The surface this nanobody covers on the molybdopterin synthase catalytic subunit from Botrimarina is built around strands that expose acidic, aromatic and aliphatic side chains, with helices and loops at the margins.

Target sequence: MSDSAISVQLVTGPIGPSRPLLACDAGAVLLFEGIVRPTENGEPLDALDYEAYEPLTTRELQRLANRTLTDFGLIAMRVEHSVGCVAAGQVSFRLIVAAAHRAEAIGAIDRFINQMKQSIPLWKMPVYRLSND

Starting nanobody: QVQLVESGGGLVQAGGSLRLSCAASGFTFSRNPMRWYRQAPGKEREWVAAIKTDPDLAYYADSVKGRFTISRDNAKNTVYLQMNSLKPEDTAVYYCNVRVYSRRRGIRNYWGQGTQVTVSA

Numbering is sequential along each chain, with no antibody scheme applied. Structures and effects on binding alike are computed rather than measured, and reflect how a structure prediction model rates the interface.

The first mutant is Lys52Asn/Val100Thr, in CDR2 and CDR3. The starting nanobody cannot be placed reliably, so neither original residue has assignable contacts. The pair is predicted to be advantageous and is carried forward. Asn52 rests against target Trp123, while Thr100 makes no persistent contact. A shorter, neutral side chain may suit the indole better than lysine, although the two effects cannot be separated.

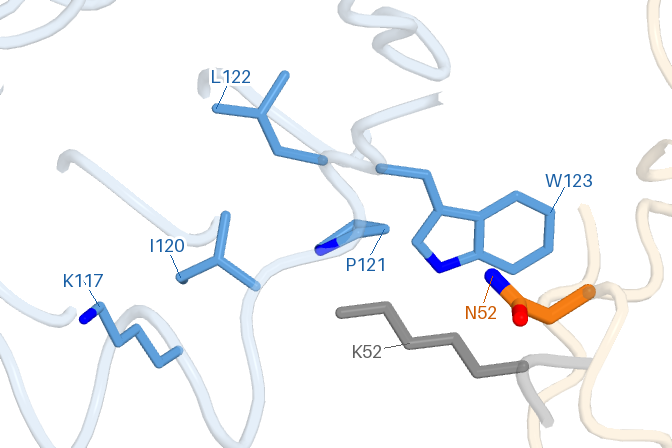
Lys52Asn is shown near target Lys117, Pro121 and Trp123, with the old side chain gray, the new one orange and target residues blue. In every panel, a dashed line is a polar contact in that particular model; the text goes by what most predictions agree on, which may be fewer bonds.

Tyr101Ser removes a CDR3 ring that lies against target Val127. Predicted affinity is much higher, and serine is kept. It contacts target Met125 and hydrogen-bonds to the Pro126 backbone, while binder Arg103 gains packing against target Tyr128 and a main-chain hydrogen bond with Ser131. A close approach between binder Lys65 and target Arg59, both positive, disappears. The small residue probably lets the nanobody settle into a better pose.

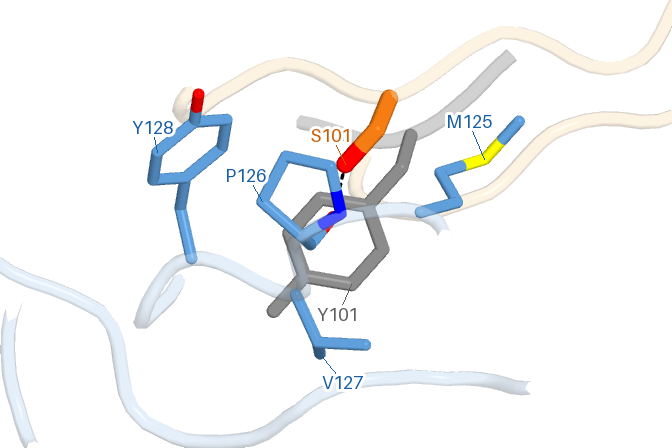
Tyr101Ser beside target Met125 through Tyr128, with the old binder superposed on the new pose.

In Arg35Asn/Arg104Leu, the original CDR1 arginine forms a salt bridge with target Glu51 and a hydrogen bond to Tyr53, while the CDR3 arginine grazes Leu130. The mutant is predicted to be severely damaging and is dropped. No dependable pose remains. Losing the charge pair is the likelier cause, given how little Arg104 touches.

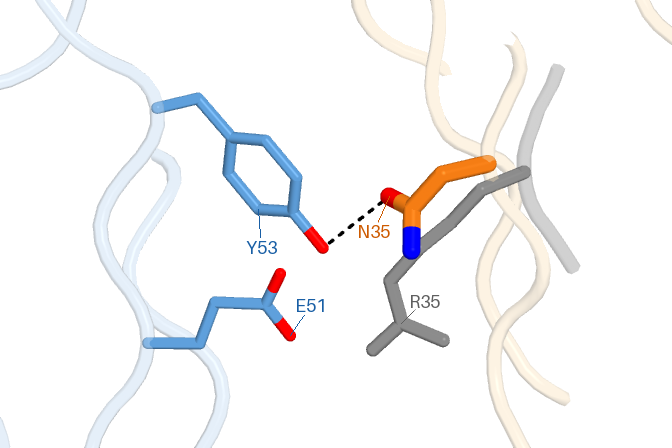
Arg35Asn with target Glu51 and Tyr53.

Next comes Tyr59Trp/Gly106His. In CDR2, Tyr59 sits among target Leu56, Pro121 and Trp123 and hydrogen-bonds to the Ser119 backbone; Gly106 in CDR3 brushes target Leu130. By the score, this is far inferior to the best design so far. Trp59 reaches target Ile120 but gives up Trp123 and the hydrogen bond, and binder Arg99 loses target Glu51 and Met125. The larger ring may wedge the surfaces apart, though the histidine could contribute.

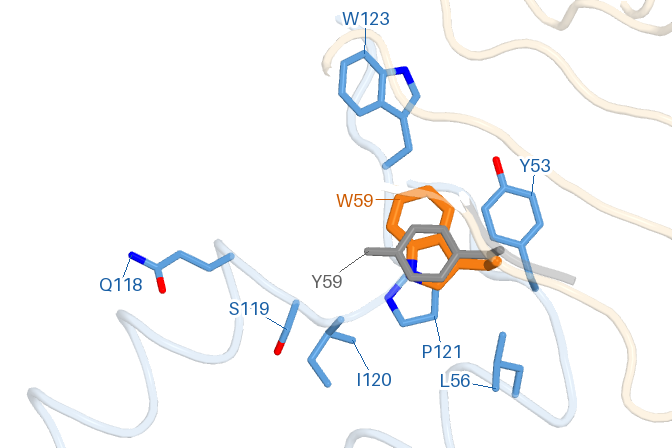
Tyr59Trp among target Leu56, Ile120, Pro121 and Trp123.

Ile51Val/Arg103Trp alters a CDR2 residue that just reaches target Trp123, along with the arginine engaging Tyr128 and Ser131. It is predicted to destabilize the complex strongly. Val51 keeps the marginal contact, but Trp103 exchanges both of arginine's partners for target Leu130, suggesting that the CDR3 tip has lost an anchor.

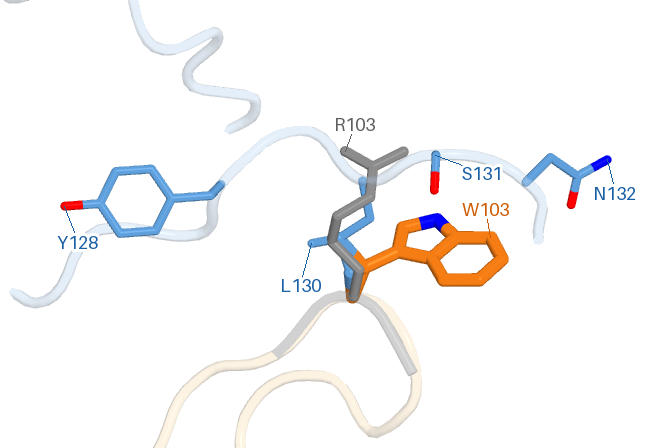
Arg103Trp near target Tyr128, Leu130 and Ser131, with the old binder overlaid on the new pose.

Pro33Ser/Tyr59Asp changes two residues that lean on target Trp123: a CDR1 proline, and the tyrosine that also meets Leu56, Pro121 and Ser119. Predicted affinity is far lower, and the nanobody can no longer be positioned with confidence. A carboxylate would be costly to bury in this nonpolar patch, and removing proline may also loosen CDR1.

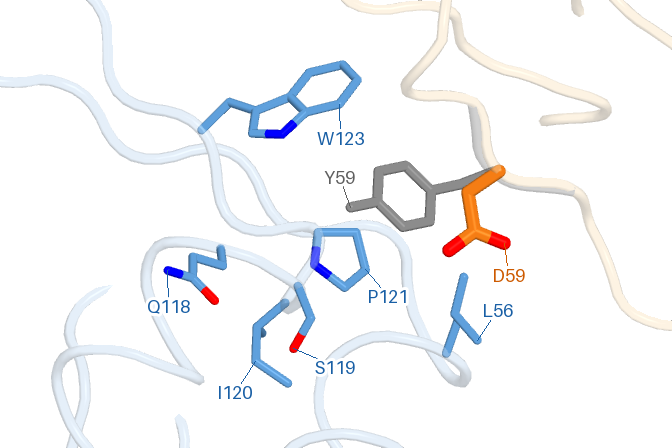
Tyr59Asp laid onto the earlier design's pose, near target Leu56, Ser119, Pro121 and Trp123.

Arg103Gly/Ile107Phe replaces the residue at target Tyr128 and Ser131 and a CDR3 isoleucine lying across target Asp49, Met125 and Val127. The combination is predicted to be highly damaging. Phe107 retains the same neighbors, but Gly103 only skims target Leu130, and binder Arg99 again loses target Glu51 and Met125. Either glycine's flexibility or phenylalanine's bulk could displace the loop.

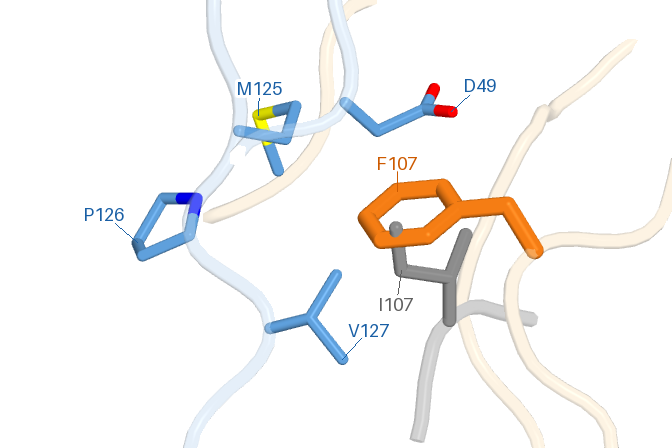
Ile107Phe against target Asp49, Met125 and Val127.

Leu57Ala/Thr100Ala trims two lightly engaged side chains: CDR2 Leu57 at the edge of target Gln118 and Trp123, and Thr100 beside target Met125. The mutant is greatly inferior by the score. Ala57 has no lasting contact, Ala100 still grazes the methionine, and binder Arg103 loses its bond to target Ser131. These modest changes do not fully explain so large a drop.

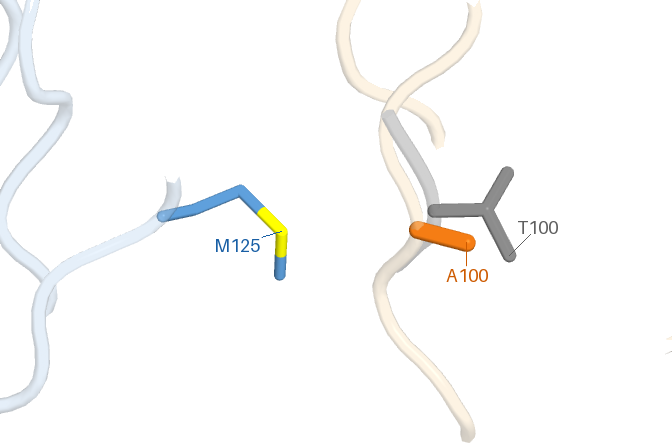
Thr100Ala next to target Met125.

Asp56Ala/Ser101Tyr replaces a CDR2 aspartate with no regular partner and restores tyrosine where serine meets target Met125 and Pro126. Predicted affinity is sharply lower. Tyr101 returns to target Val127, binder Arg99 and Ile107 both leave target Met125, and the main-chain bond to Ser131 breaks. This mirrors the earlier single substitution, making tyrosine the probable cause.

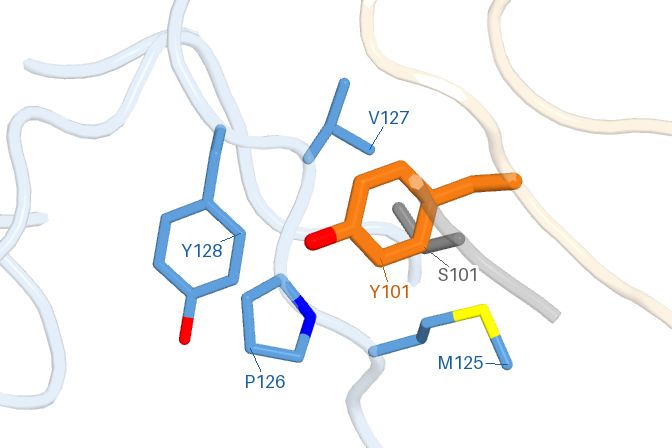
Ser101Tyr alongside target Met125 through Tyr128.

Leu57Tyr/Arg99Gly changes the lightly engaged leucine and a CDR3 arginine that forms salt bridges with target Asp49 and Glu51 while resting on Met125. A large destabilization of the complex is predicted, with no credible pose. Removing two salt bridges is a plausible explanation, but the added ring may matter too.

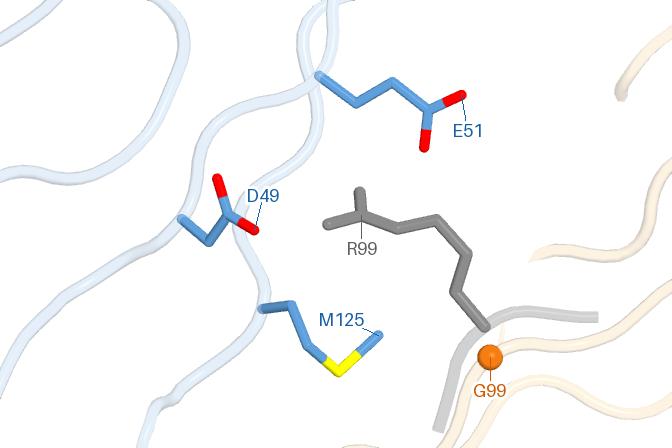
Arg99Gly with target Asp49, Glu51 and Met125.

Tyr59Ile/Arg103Lys revisits the tyrosine at target Leu56, Ser119, Pro121 and Trp123 and the arginine at Tyr128 and Ser131. It is predicted to stabilize the complex and becomes the best design so far. Ile59 forfeits the hydrogen bond but keeps the nonpolar contacts and adds target Tyr53. Lys103 preserves arginine's interactions and gains a salt bridge with target Glu43. Binder Pro55 now nestles against target Gln118, and binder Leu57 against target Ser119 and Trp123. A compact residue at 59 may let CDR2 approach more closely, but neither substitution can be credited alone.

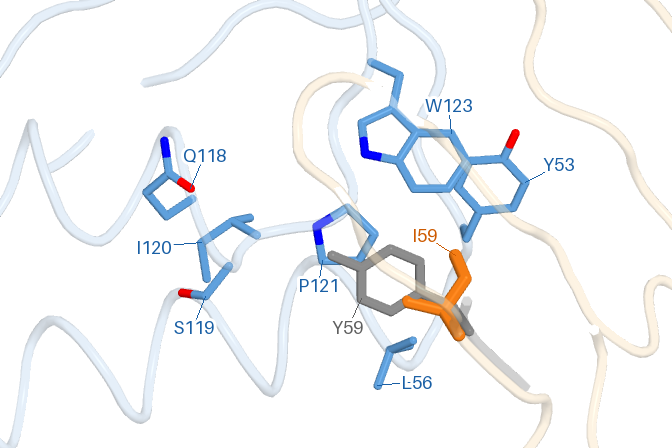
Tyr59Ile among target Tyr53, Leu56, Pro121 and Trp123.

Arg104Trp replaces a side chain in glancing contact with target Leu130. It is predicted to be tolerated, without clear gain, so arginine stays. Trp104 lies against target Ser131, but binder Lys103 loses target Tyr128 and binder Ile107 loses target Asp49, perhaps an even trade.

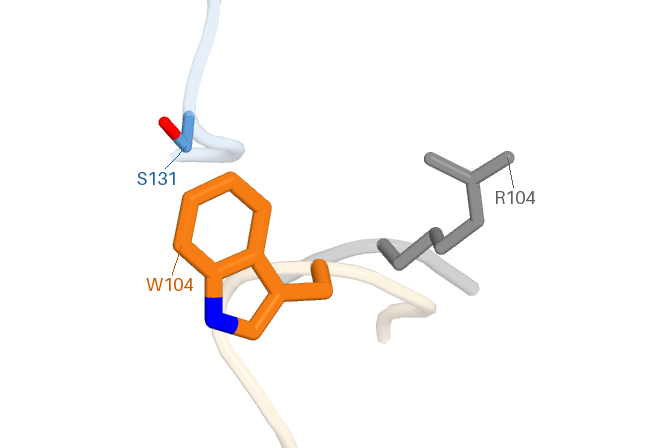
Arg104Trp beside target Ser131.

Ser101Asp puts a charge where serine touches target Met125 and bonds to the Pro126 backbone. Predicted affinity is lower. Asp101 bonds instead to the backbone of target Tyr128, and binder Arg104 takes over target Glu43 and Tyr128 from binder Lys103. Together with the tyrosine results, this suggests that the loop sits best with a small, neutral residue here.

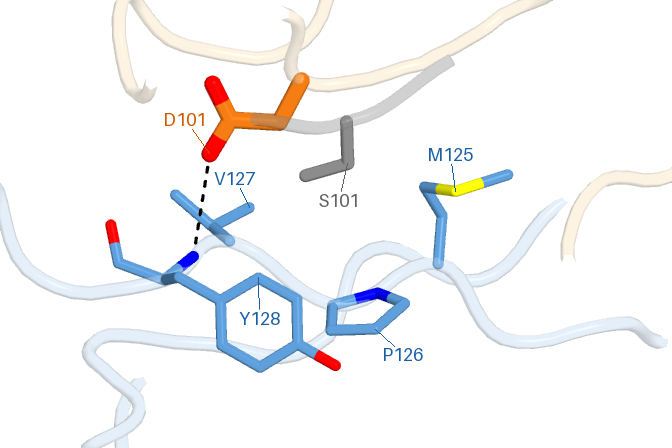
Ser101Asp near target Met125, Pro126 and Tyr128.

Arg35Lys exchanges the cation facing target Glu51 and Tyr53. Predicted affinity is essentially unchanged, and arginine is retained. Lysine reproduces the salt bridge, hydrogen bond and ring contact, so a long, positive side chain appears sufficient.

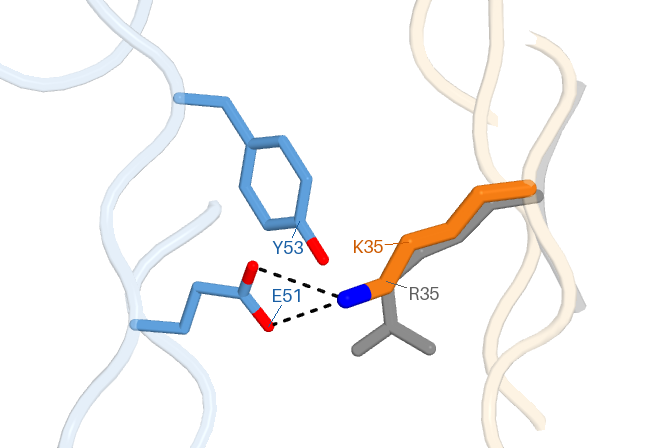
Arg35Lys facing target Glu51 and Tyr53.

Pro55Thr/Arg99Asn replaces the CDR2 proline on target Gln118 and the arginine spanning Asp49, Glu51 and Met125. The mutant is inferior by the score and is set aside. Thr55 holds no consistent contact, and Asn99 keeps only the methionine. As with glycine at 99, lost charge pairing is a likely reason, though neither substitution there is tested alone.

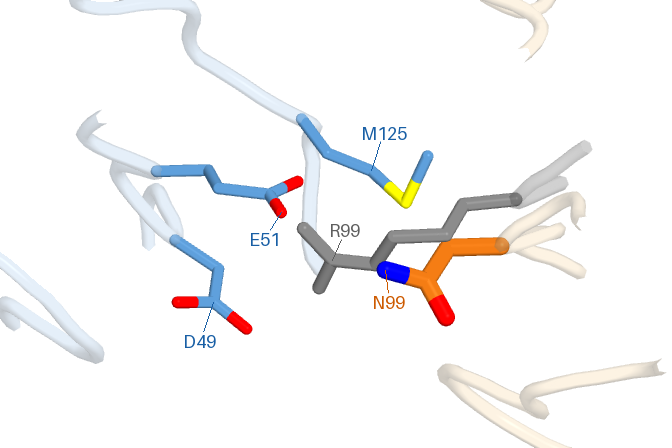
Arg99Asn near target Asp49, Glu51 and Met125.

The best design overall is Lys52Asn/Tyr59Ile/Val100Thr/Tyr101Ser/Arg103Lys, which is far superior to the start by the score and has a confidently predicted interface.

Final sequence: QVQLVESGGGLVQAGGSLRLSCAASGFTFSRNPMRWYRQAPGKEREWVAAINTDPDLAIYADSVKGRFTISRDNAKNTVYLQMNSLKPEDTAVYYCNVRTSSKRRGIRNYWGQGTQVTVSA

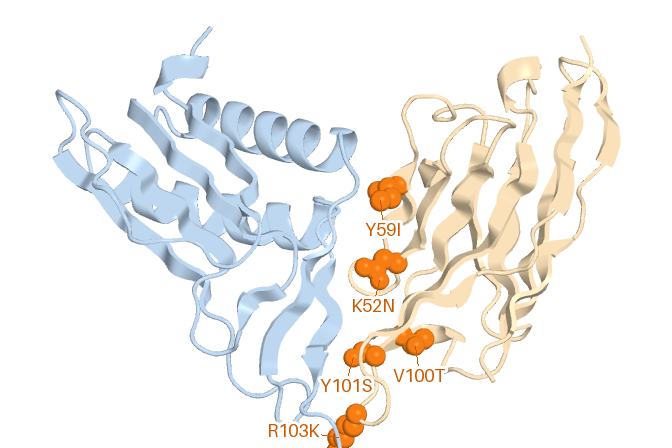
The whole final complex, with the target pale blue, the binder pale orange and side chains that differ from the start as orange spheres.

Against this target, the predictions favor three features. The first is positive charge facing the acidic strand: arginine or lysine at binder position 35 for target Glu51, and binder Arg99 for target Asp49 and Glu51. The second is snug packing around target Trp123 and Tyr53, shared among binder Pro33, Trp47, Ala50, Asn52, Leu57 and a compact hydrophobic residue at 59. The third is a CDR3 that follows the target from Met125 to Ser131, with a small, neutral hydrogen bonder at binder position 101, an aliphatic residue at 107, and a long cation at 103 whose main chain bonds to the target's.

Binder position 104 appears more permissive. The predictions argue against tyrosine or aspartate at 101 and, on the evidence of paired substitutions, against neutralizing 35 or 99, placing tryptophan or aspartate at 59, or putting glycine or tryptophan at 103.